A lone isoleucine, set among alanines and surrounded by arginines, is the most distinctive residue of this site. It lies on a mostly helical, positively charged stretch of the target, a zinc finger DksA/TraR C4-type domain-containing protein from Propionibacteriaceae.

Target sequence: MNELSSAGPRTEPADVRLRSLRAEAETARAVARAKLSEIRSERAAAVTDDEHDPEGSTLTYEWSLAQAELVAAESSLDQLDAALARVAAGTYGVCVECGRRITQDRLDARPAADTCIDCARKHARRTR

Starting minibinder: SEEEEKKRKKEILIEILEKLVRILDKFAQKHKNLPPELEQDKDDTYNFTEDILAILKVSPDPDIDEATENAEDAVEAVEDLIEAVEELVAQ

The binder has 91 residues, so any residue numbered above 100 here is the target's. At the start, F48 on binder helix 2 rests against that isoleucine, I117, along with A120, R121 and A124. Acidic residues on helices 2 and 3 form salt bridges to the arginines. All structures and effects described come from calculation, with no experimental measurement.

## Variant 1: V21I and S59A

V21 on helix 1 has no lasting contact with the target, while S59, in the loop after helix 2, hydrogen-bonds to D105. With V21I and S59A, predicted binding is stronger, and this becomes the baseline. A59 packs against D105 and I21 stays out of the interface. That makes S59A the likelier contributor, though the replacements are not tested separately.

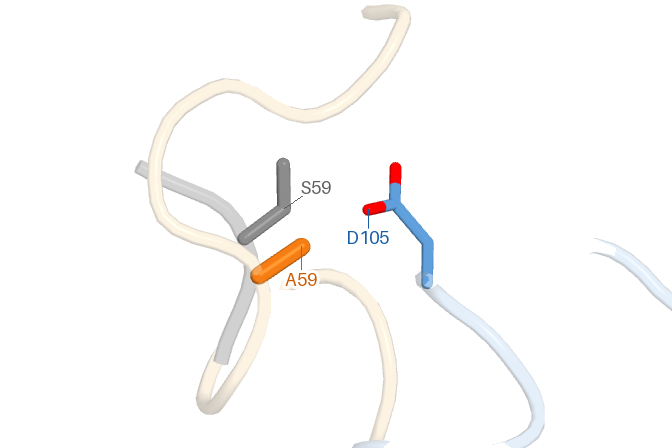
S59A beside target D105, with the old side chain in gray, the new one in orange and the target residue in blue. In every panel, a dashed line is a polar contact in that particular model; the text counts only contacts that most of the models share.

## Variant 2: N70D

N70D puts a charge on a helix 3 residue that only grazes I117 and R121. It scores far below the baseline. D70 does form a salt bridge with R121, so the contacts don't explain the loss. Possibly a carboxylate is costly to desolvate so near the hydrophobic I117.

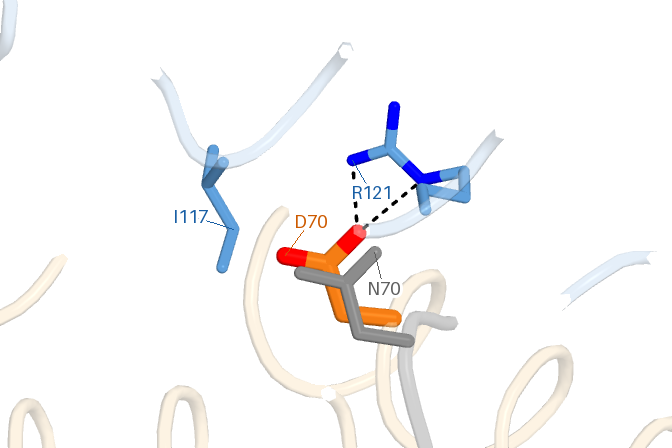
N70D with target I117 and R121.

## Variant 3: D44N and D51P

D44N and D51P remove two acids from helix 2. D44 lies against H123 and pairs with R126, and D51 forms salt bridges with R106 and R110. The calculation strongly disfavors this variant and finds no reliable bound arrangement. Lost charge pairing could be responsible, as could a proline disrupting the helix.

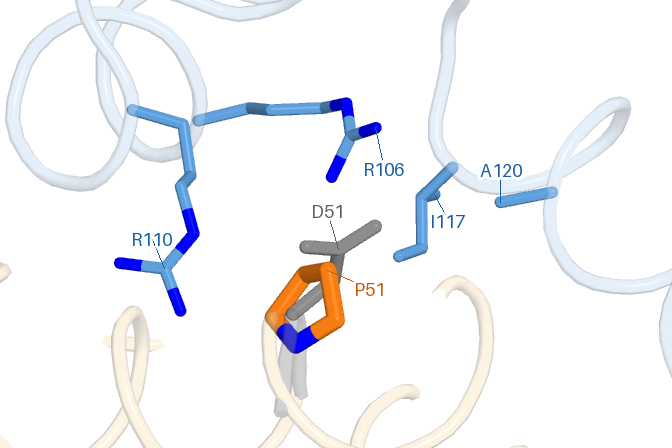
D51P overlaid on the baseline pose, with target R106, R110, I117 and A120.

## Variant 4: I52F, A77L and D80W

I52F, A77L and D80W all add bulk. I52 on helix 2 brushes I117; on helix 3, A77 sits against A124, and D80 has no stable partner in this baseline. Predicted binding is much weaker, and the binder cannot be placed with confidence. Crowding is a reasonable guess, especially where alanine meets alanine.

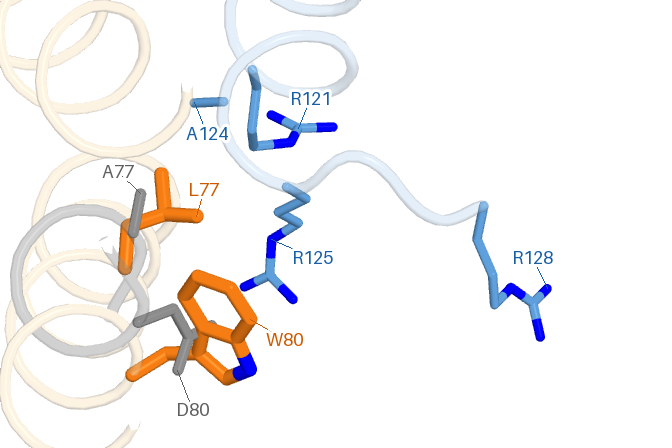
A77L and D80W with target R121, A124, R125 and R128.

## Variant 5: D61G, E76R and A77S

D61G changes a loop residue that hardly reaches D105, E76R reverses a charge paired with R125, and A77S adds a hydroxyl facing A124. The variant scores about level with the baseline and is not carried forward.

R76 packs against R125, which picks up a salt bridge from D80. S77 stays against A124 and hydrogen-bonds to its backbone. These gains may offset the lost E76 pairing.

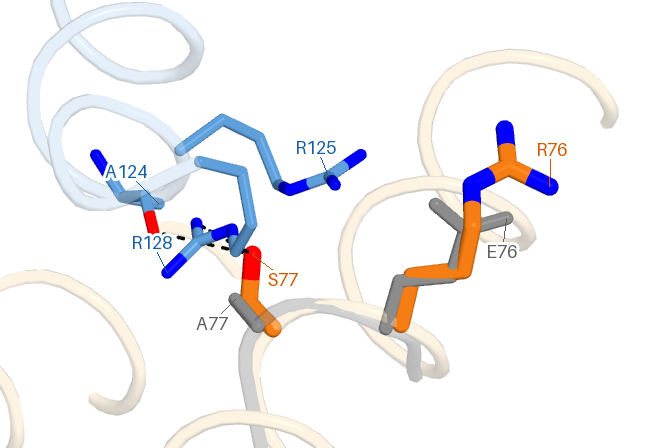
A77S and E76R with target A124, R125 and R128.

## Variant 6: D41Q, F48E and N70Y

D41Q neutralizes the helix 2 partner of R128, F48E swaps the ring on the I117 patch for an acid, and N70Y enlarges a residue at that patch's edge. The result falls far below the baseline, with no dependable model of the complex. A charge on the nonpolar patch is a likely problem, but the other replacements may share the blame.

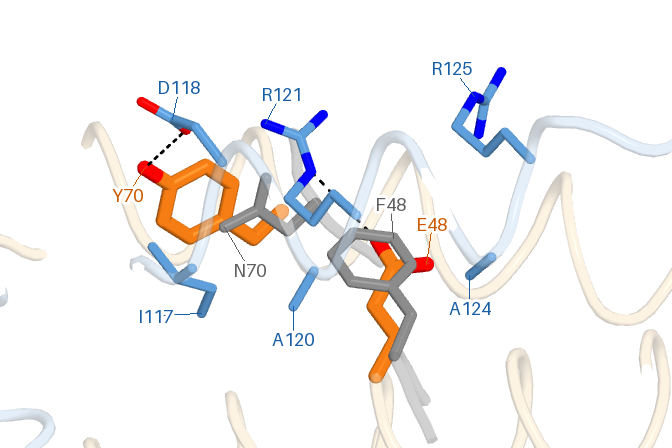
F48E and N70Y with target residues including I117, A120, R121 and A124.

## Variant 7: D51I and D73L

D51 pairs with R106 and R110, and D73 on helix 3 pairs with R121 and R125. Making both hydrophobic, as D51I and D73L, leaves predicted binding far weaker. No clear binding mode emerges, which suggests that nonpolar contact with these arginines cannot stand in for charge pairing at one or both positions.

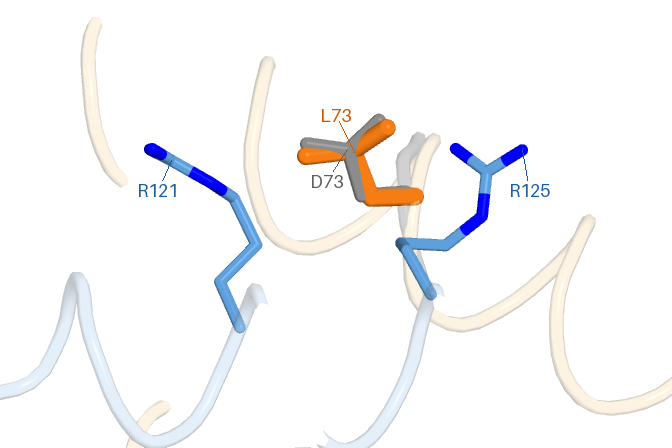
D73L overlaid on the baseline pose, with target R121 and R125.

## Variant 8: A59N

A59N gives a larger, polar side chain to the loop alanine that touches D105. It is heavily disfavored by the calculation, and the binder's position becomes uncertain. Since serine and alanine both fit here, size or loop geometry seems a better explanation than polarity.

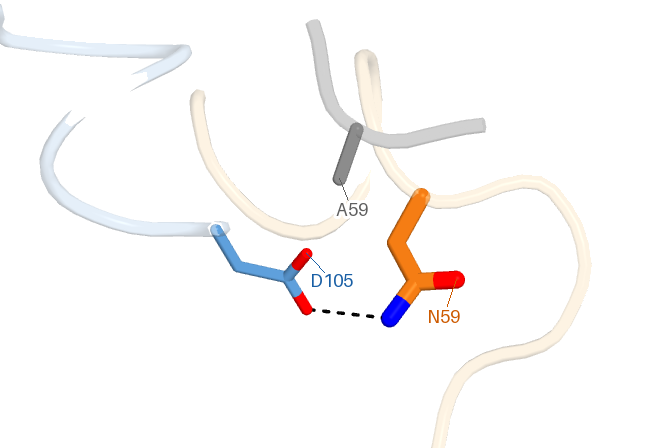
A59N next to target D105.

## Variant 9: Q40D, D44F and A77W

Q40D adds an acid where helix 2 skims R126, D44F replaces the partner of H123 and R126, and A77W sets a large ring opposite A124. Together they score far below the baseline and give no trustworthy pose. Losing the D44 salt bridge and overfilling position 77 are both plausible causes.

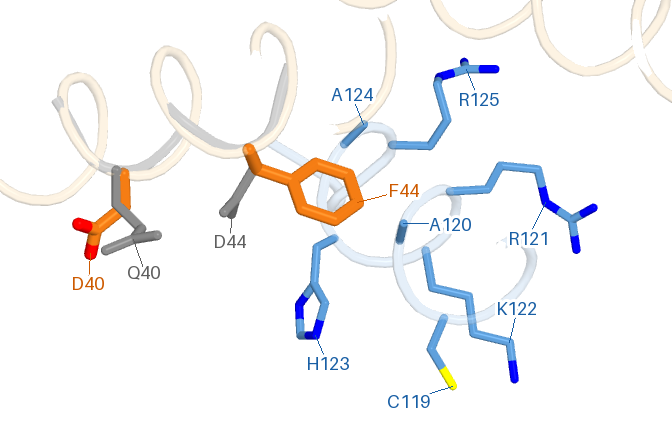
D44F and Q40D overlaid on the baseline pose, with target C119 through R125.

## Variant 10: F48M, D73E and D80E

F48M keeps a hydrophobic residue on the I117 patch. D73E lengthens the acid paired with R121 and R125, and D80E lengthens one without a steady partner. Predicted binding is much weaker, and the new contacts cannot be assigned reliably. Flexible methionine may substitute poorly for a flat ring, or the longer acids may be misaligned.

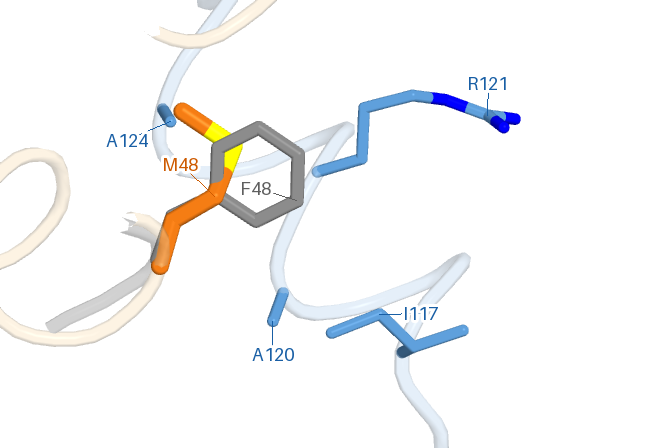
F48M overlaid on the baseline pose, with target I117, A120, R121 and A124.

## Variant 11: T45V

T45V trades a hydroxyl for a methyl on a helix 2 residue that only just reaches A124. The calculation favors it, and it joins V21I and S59A in the baseline.

V45 now packs against A124, probably extending the nonpolar contact beside F48 with little change in size. The nearby charges also rearrange: D80 gains a salt bridge with R125, while D73 loses its bridge to R121 and its packing against R125.

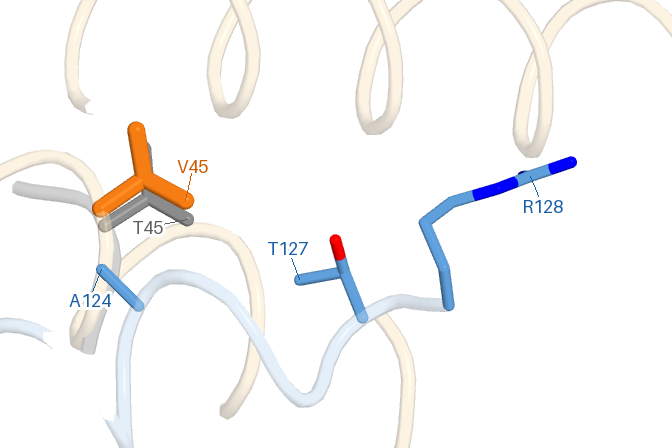
T45V with target A124, T127 and R128.

## Variant 12: F48Y, E50F and A59E

F48Y adds a hydroxyl to the ring on the I117 patch. E50F replaces a helix 2 acid that has a salt bridge and a backbone hydrogen bond with R110, and A59E puts an acid against D105. This combination scores far below the baseline, with no convincing docked structure. A buried hydroxyl, a lost charge pair, and crowding or repulsion at D105 could each contribute.

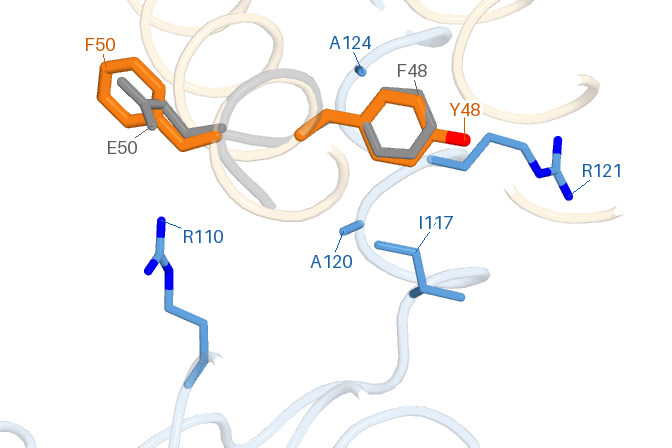
F48Y and E50F overlaid on the baseline pose, with target R110, I117, A120, R121 and A124.

## Variant 13: P35V, F48M and V89A

Here F48M, on the I117 patch, comes with P35V in a loop and V89A on helix 3, both at positions without steady target contact. The variant is strongly disfavored by the calculation, and its placement is unresolved. Suspicion of methionine grows, because only F48M alters a direct contact, although the others could disturb the binder's fold.

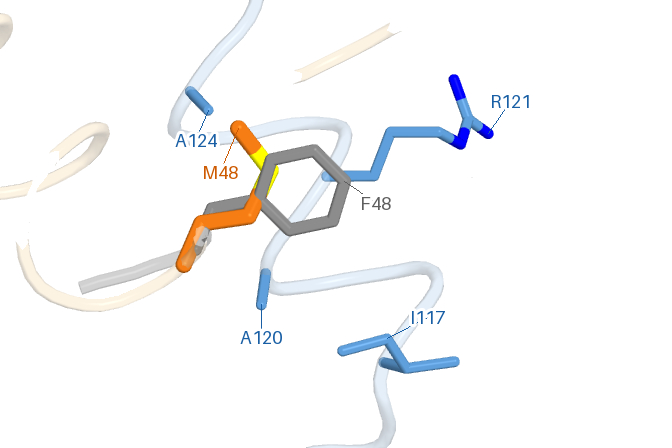
F48M superimposed on the baseline pose beside target I117, A120, R121 and A124.

## Variant 14: D41A, T49V and D51E

D41A, T49V and D51E all lie on helix 2. D41 now rests on T127, T49 has no regular target contact, and D51 pairs with R106 and R110. Predicted binding is stronger, and all three enter the baseline.

A41 still touches T127, and V49 stays out of the interface. E51 keeps the salt bridges and packs against R110 as well as R106, so its extra reach may help, though its effect is not isolated. Elsewhere, P60 takes over from V58 against D108, D63 gains a backbone hydrogen bond with D105, E50 loses its salt bridge to R110, and E66 comes close to the like-charged D105.

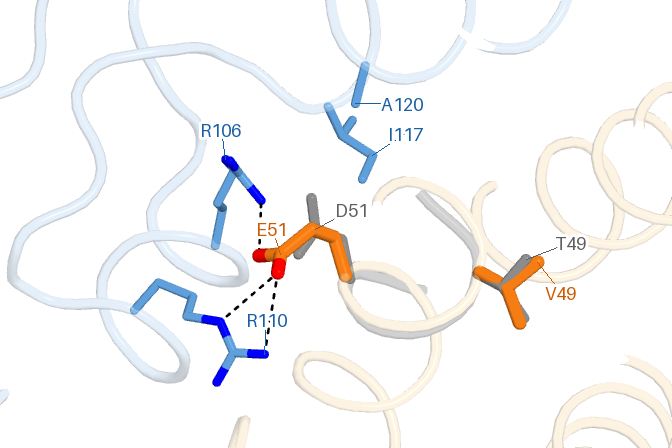
D51E and T49V with target R106, R110, I117 and A120.

## Variant 15: A59F

A59F puts an aromatic ring where the loop alanine meets D105. It scores far below the baseline, and no credible complex is predicted. As with asparagine, the simplest reading is that this position lacks room.

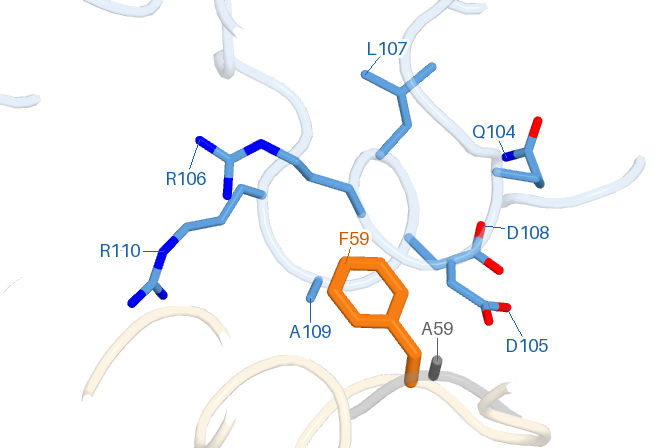
A59F overlaid on the baseline pose, with target Q104 through R110.

## Variant 16: F48L and E66Y

F48L offers the I117 patch a branched aliphatic side chain, and E66Y removes the helix 3 acid near D105. Predicted binding is far weaker, with no well-defined pose. Any relief of repulsion seems outweighed by the loss of the F48 ring or by the bulk of Y66.

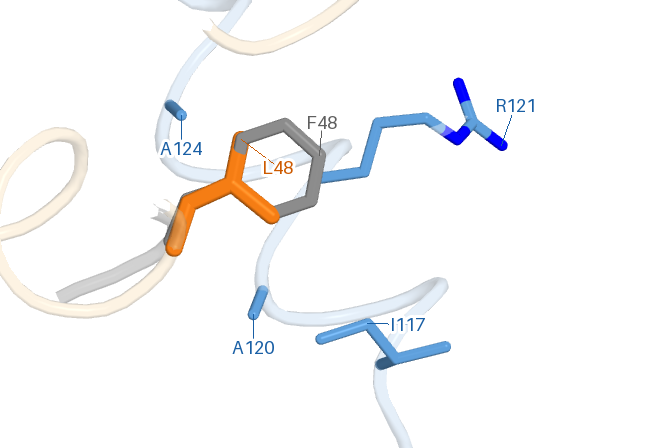
F48L overlaid on the baseline pose, with target I117, A120, R121 and A124.

## What this target wants

The best design is variant 14, which carries V21I, D41A, T45V, T49V, D51E and S59A. It scores far above the start, and its interface is predicted with confidence.

Final sequence: SEEEEKKRKKEILIEILEKLIRILDKFAQKHKNLPPELEQAKDDVYNFVEEILAILKVAPDPDIDEATENAEDAVEAVEDLIEAVEELVAQ

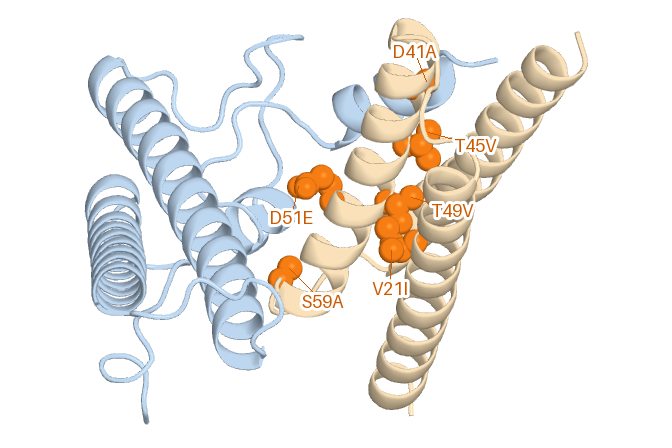
The final complex, with the target in pale blue, the binder in pale orange and the side chains that differ from the start as orange spheres.

The predictions favor a compact nonpolar center: phenylalanine at binder position 48 over I117, A120, R121 and A124, with valine at 45 and a small residue at 77 against A124. Around it they favor acids facing the arginines, with E51 toward R106 and R110, D44 toward R126, and D73, E76 and D80 toward R125. At the other end of the site, I55, V58, A59 and P60 cover the stretch from D105 to A109, and position 59 does best when small.

The clearest things to avoid, each tested alone, are a larger residue at 59 and aspartate at 70, despite the salt bridge it makes. Every variant that replaces F48, puts a bulky residue at 77 or removes the acid at 44 or 51 is also strongly disfavored by the calculation, although those changes always come with other replacements.